# Fitting a helical minibinder to an acidic site on a Knr4/Smi1-like protein

How do you cover hydrophobic side chains surrounded by carboxylates, which are costly to strip of water? That was the problem at this site on a Knr4/Smi1-like domain-containing protein from Gammaproteobacteria, where a 64-residue minibinder faced nonpolar patches, acidic loops and exposed backbone.

Target sequence: MENLLFTDYLPPVSDEEIAELESLIGSALPDEMISLYKKYNGGQPQPSFVHDEKSLYPINSFYSLAEIVDSYDDFDDDALPSDFKKHELLPFAYDPGSGMYSMSLRKSDFGKVYFYVLLEEAEIFGIWPSFKSFLDSIVDDPNP

Starting binder: MTERERIKKILKRLFAKNFRDRFGLASPPSEEFLDRAVEILMKARKPGEGFDELDELWERIRSR

The two are predicted to dock like this:
């Protein structure tokens, strides 16, 4: 596994801050997300791209835990990809423009990561089966 | 309020939040920059669209 490092992160989150987010969303966070935020509270990843089978997408930054909480209410249903309702996605990272990386909070696919561009009738462009799989897919751009 | 106007409001708030990290600034962007940046982003349909235009806008503003 390539080492994943962050810059410009905030102080690591406490157990109390994790519990507050878990209480807000009504579910336990994935262990890998907790472990990440106890080491790097947001910031800019290095490497800074994430791949799926077809594409390579840039990551500008991860939100801090406070920013995740702040973003939880940002999206009405019509600003989300089809089939998602308000509070069914937890945004946690973004690209240099309007692309959002969000984790599903639905019982059927909890922890699955979706990438979409914020627009009318948002389309999903990237999918990762878990938060761990997403982190494991972060790589350098081979053609800088 | 129309769907387009709601999306624009969401983008404006999110980009103001995200701007600092993208351009390395400690303070919020000016309202003028934010409005212009959001208009660029409202045209984006696919990942990566608007990136060059945002960079060009930023370069123009920081050279003033």

The binder's first helix lay across target F75 and L118, flanked by D74, D78 and E120, while its other helices met the target's D95–S98 loop. All structures here were computed, so every effect on binding is a prediction rather than a measurement. Each mutant was made from, and compared with, the best design so far, called the parent.

## 1. L14I and F51Y

Replacing L14 with isoleucine and F51 with tyrosine left the ranking about the same. Binder L14 had touched target F75, and I14 reached D74 and L118 as well. Y51 kept the ring's contacts and hydrogen-bonded to target D95. The extra contacts brought no net advantage, and the parent stayed.

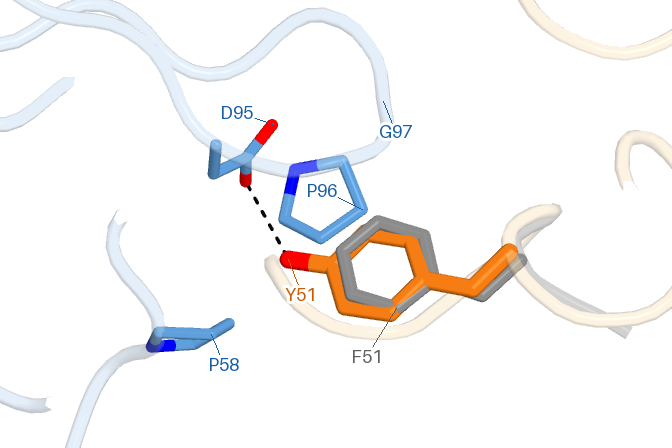
F51Y beside target P58, D95, P96 and G97, with the old side chain gray, the new one orange and target residues blue. Each close-up shows one of several predicted models, with close polar atoms joined by dashes; the text counts only contacts that most of the models share.

## 2. F51Y

On its own, F51Y also ranked level with the parent. Both rings lay against target P58 and D95–G97, and the hydroxyl again bonded to D95. That bond may only have repaid the cost of displacing water. The replacement was not kept.

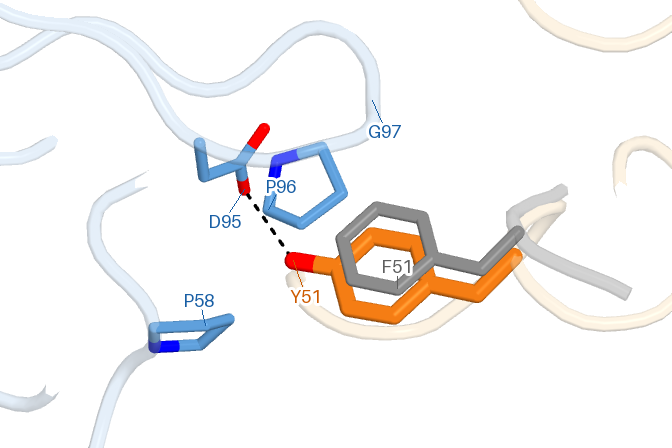
F51Y with target P58, D95, P96 and G97.

## 3. N18M and D21H

With N18M and D21H, expected affinity was essentially unchanged. Binder N18 and D21 had hydrogen-bonded to target Y63 and Y94, respectively. M18 instead rested on target Y94, P96 and G97, while H21 touched S61 and made a backbone hydrogen bond to Q44. Gains and losses may have cancelled, and neither replacement went forward.

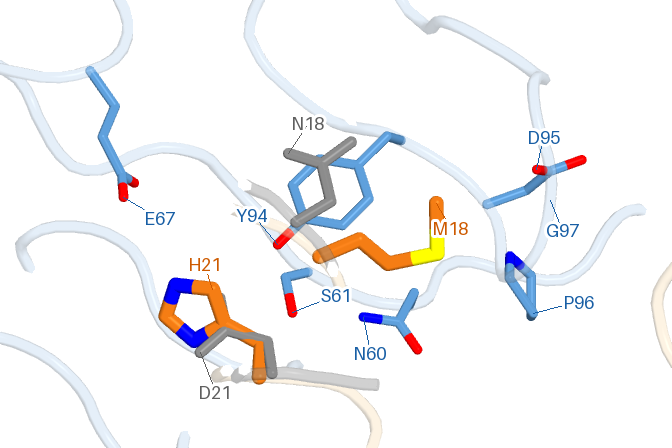
N18M and D21H among target S61, Y94, P96, G97 and their neighbors.

## 4. L11R and F51Y

The mutant combining L11R and F51Y ranked better and became the parent. Binder L11 had touched target S98 and L118, whereas R11 lay along L118 and hydrogen-bonded to its backbone. Y51 bonded to target D95 but left P58. The pose shifted, bringing binder L14 against target S98 and M100.

Since F51Y alone had been neutral, the gain points to arginine, possibly in cooperation with tyrosine. Its long chain can cover a hydrophobic residue while its tip donates hydrogen bonds.

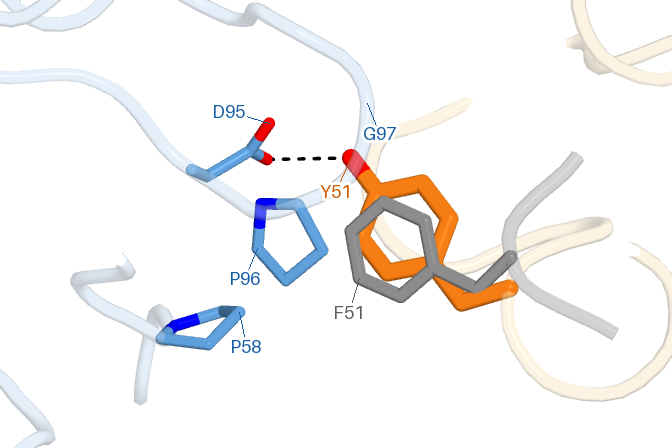
The F51Y replacement near target P58, D95, P96 and G97.

## 5. I10V

The modelled interface deteriorated with I10V. Binder I10 had spanned target A79 and L118, but valine, one carbon smaller, reached only L118. It probably left this nonpolar patch less well covered, and isoleucine was retained.

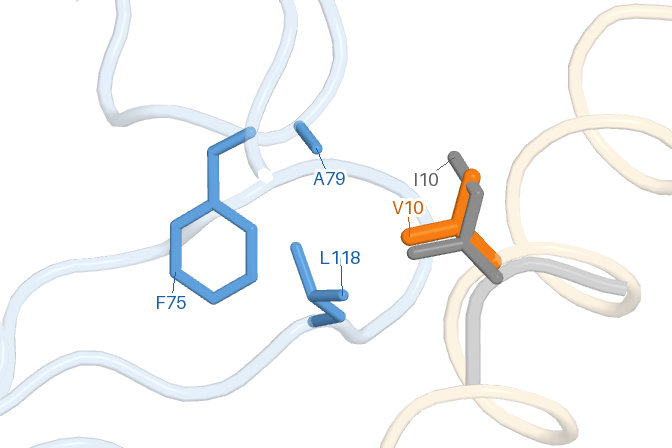
I10V with target F75, A79 and L118.

## 6. N18R

N18R ranked far worse and was discarded. Binder N18 had nestled against target Y63 and Y94, with hydrogen bonds to both and to S98. The mutant could not be placed reliably, so its contacts are unknown. Because methionine had been tolerated alongside D21H, arginine's bulk or charge seems a likelier cause than lost hydrogen bonds alone.

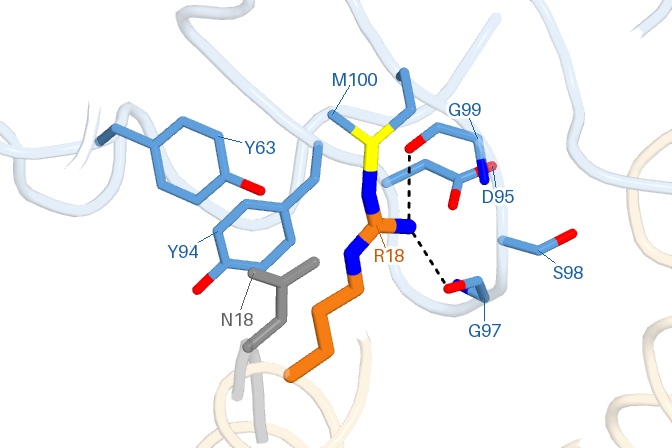
N18R amid target residues including Y63, Y94 and S98.

## 7. Y51S

Y51S was expected to reduce affinity, so tyrosine stayed. Its ring had covered target D95–G97 and its hydroxyl had bonded to D95, whereas serine touched only P96. Given the earlier tie between phenylalanine and tyrosine, the ring was probably the more important loss.

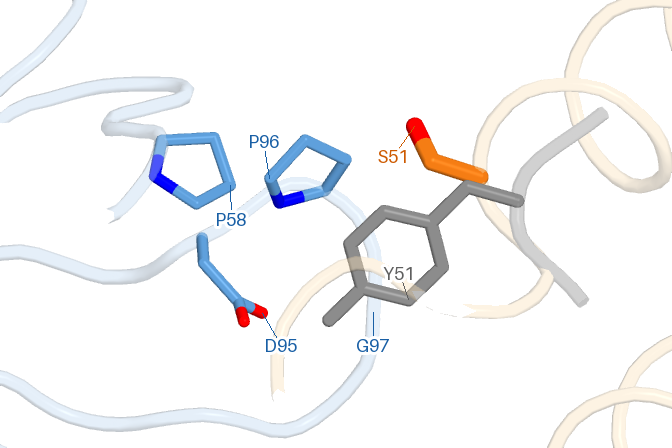
Y51S opposite target P58, D95, P96 and G97.

## 8. I7K

With I7K the modelled interface improved, giving a new parent. Binder I7 had leaned on target L118 and E120. Lysine instead formed a salt bridge with E121 and a hydrogen bond to the E120 backbone, plausibly a better match for an acidic loop. Nearby, binder R4 paired with target E120, and binder R11 moved its hydrogen bond from the backbone of target L118 to that of L119.

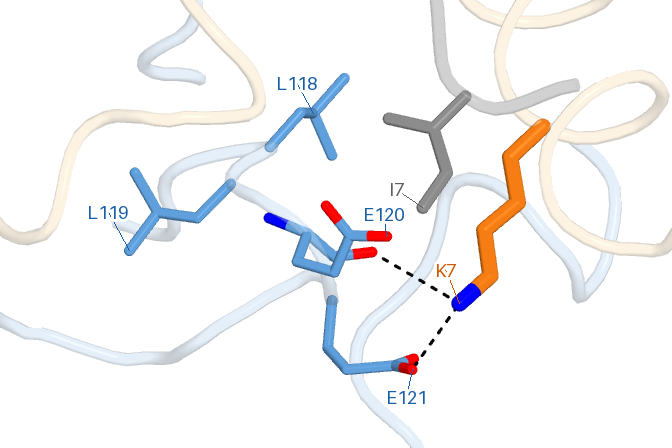
I7K beside target L118, L119, E120 and E121.

## 9. R11Q

R11Q was expected to reduce affinity sharply and was dropped. Arginine had covered target L118 and bonded to the L119 backbone, while the glutamine mutant yielded no trustworthy arrangement of the complex. Glutamine also donates hydrogen bonds, which suggests that arginine's reach or charge mattered.

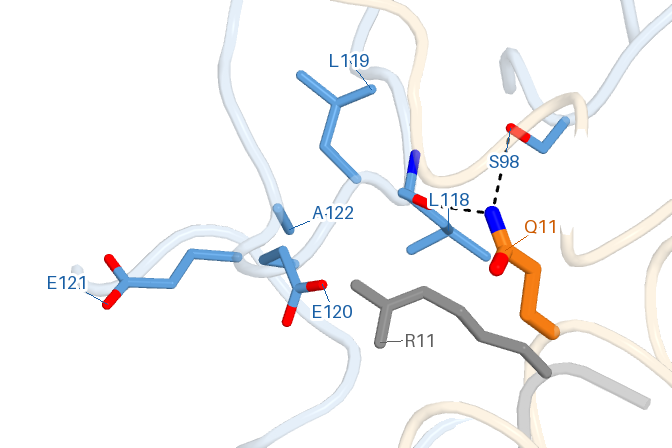
R11Q with target S98 and L118 through A122.

## 10. I10N and L41Y

Together, I10N and L41Y ranked far worse, and neither was kept. Binder I10 had grazed target D76, D78 and A79, while N10 brushed only D78. Y41 met target G97 and S98, as leucine had. Binder F19 lost contact with target G97, and binder M42 with target E120. Either polarity at position 10 or bulk at 41 could have been responsible.

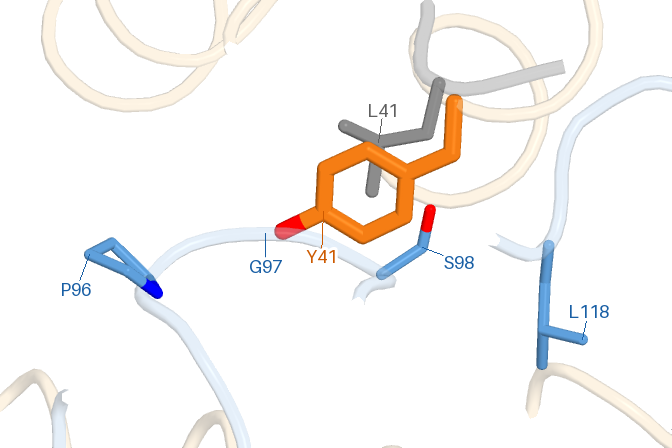
L41Y near target P96, G97, S98 and L118.

## 11. R11Y

R11Y made the modelled interface deteriorate markedly. Tyrosine still touched target L118, but bonded to the backbone of G97 instead of L119, and binder K7 lost its salt bridge to target E121. Arginine stayed, having outranked leucine, glutamine and tyrosine, perhaps because it alone brought positive charge to these acidic surroundings.

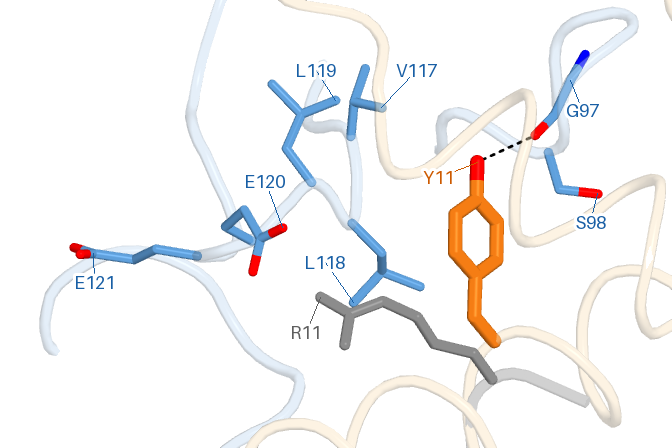
R11Y with target G97, S98 and V117 through E121.

## 12. A44M

The A44M mutant ranked far worse and was set aside. In the binder's loop, alanine had only skimmed target L119. Methionine made fuller contact there, but binder N18 no longer rested against target Y63, nor binder F19 against target G97. The larger side chain may have disturbed the seating of the first helix.

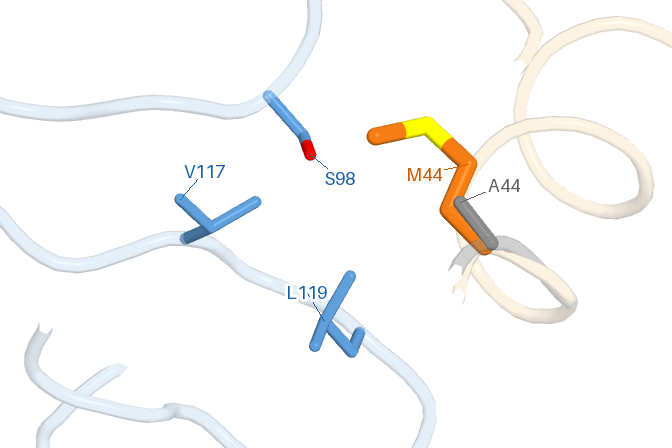
A44M next to target S98, V117 and L119.

## 13. L14F

Expected affinity fell with L14F, leaving the parent in place. Leucine had touched target F75, and phenylalanine added S98, M100 and L118. Meanwhile, binder F15 moved from target S98 to G97, and binder F19 lost G97. The ring may have won its contacts by crowding its neighbors.

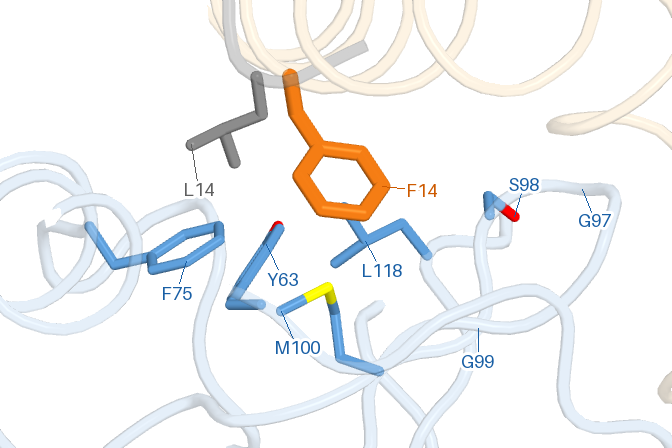
L14F among target residues including F75, S98, M100 and L118.

## 14. L41T and P47M

Pairing L41T with P47M gave a far worse ranking, and both were rejected. Binder L41 had covered target G97 and S98, and binder P47 had sat on target F115, V117 and F125. The mutant's placement was too uncertain to interpret. Lost nonpolar coverage or a loop loosened by removing proline could explain the result, but the replacements were not separated.

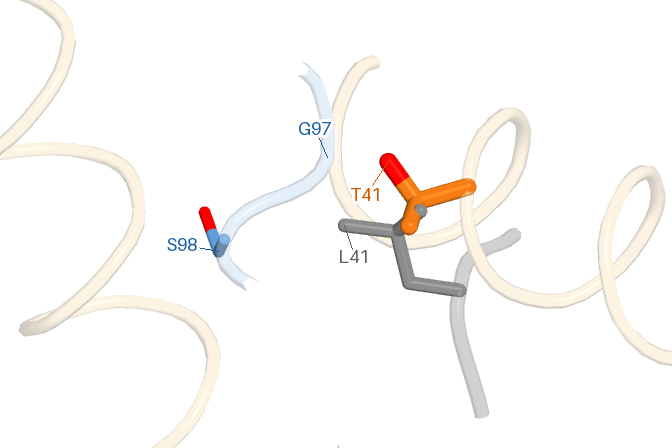
L41T with target G97 and S98.

## 15. R36E

R36E made no appreciable difference to the ranking and was not adopted. Neither side chain at this position on the binder's second helix contacted the target consistently, which probably explains why a charge reversal was tolerated despite the acidic partner.

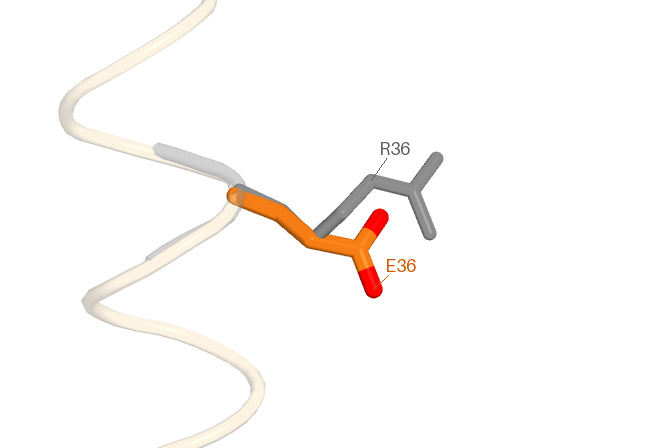
R36E, with no target residue close enough to draw.

## 16. L14I

L14I was expected to enhance affinity greatly and was kept. Both isomers touched target F75, so the local contacts do not explain the gain. Elsewhere, binder K7 met target D78, binder R11 bonded to the D78 backbone, and binder R13 formed a salt bridge with target D74, although binder K17 lost its bond to target S71.

Isoleucine's branching may have settled the helix against the acidic loop. The same replacement had brought no gain in mutant 1, so its benefit apparently depended on K7, R11 or both.

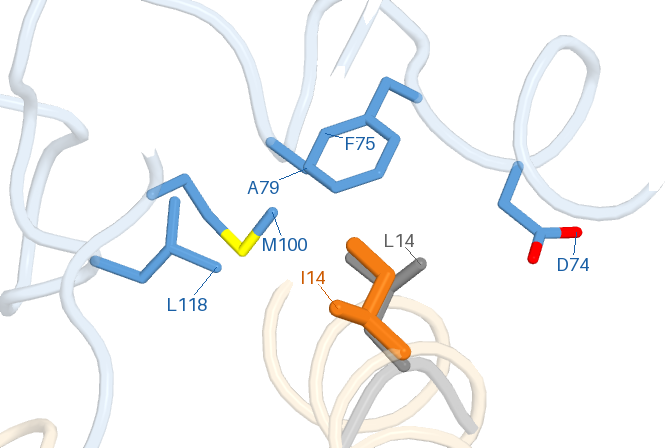
L14I with target D74, F75, A79, M100 and L118.

## What this target wants from a binder

The best design was mutant 16, which carried I7K, L11R, L14I and F51Y. It ranked far better than the start, with a confidently predicted interface.

Final binder: MTERERKKKIRKRIFAKNFRDRFGLASPPSEEFLDRAVEILMKARKPGEGYDELDELWERIRSR

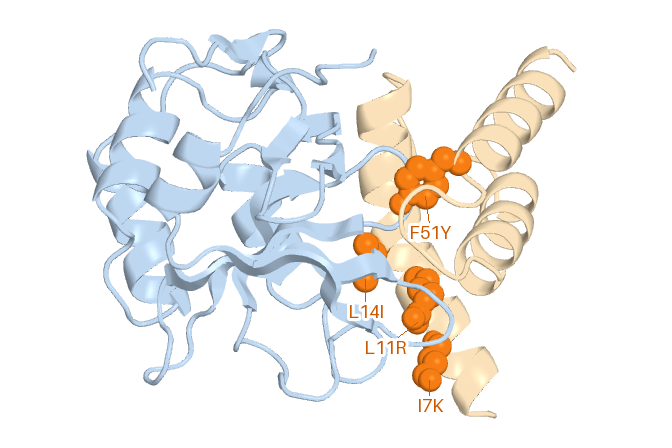
The final complex, with the target pale blue, the binder pale orange and side chains that differ from the start as orange spheres.

The predictions favored a first helix with long, positive side chains facing the acidic loops. Binder K7 paired with target E121, while binder R11 covered target L118 and bonded to the D78 and L119 backbones. Binder R4, R6, R13 and K17 added salt bridges, though none was varied. Between the charges, isoleucine was preferred at binder positions 10 and 14, near target A79 and F75, with the advantage at 14 appearing only in the parent that had K7 and R11.

Elsewhere, the models favored an aromatic ring at binder position 51 over target D95–G97, a small residue at binder 44, and a neutral one such as asparagine at binder 18, beside target Y63 and Y94. Keeping binder L41 and P47 looked prudent, though that evidence came only from double mutants.

On the binder, the predictions argued against shrinking positions 10 or 51, enlarging 14 or 44, putting arginine at 18, or removing it from 11. Extra contact alone was a poor guide, since a larger side chain could touch more of the target while the design as a whole ranked worse.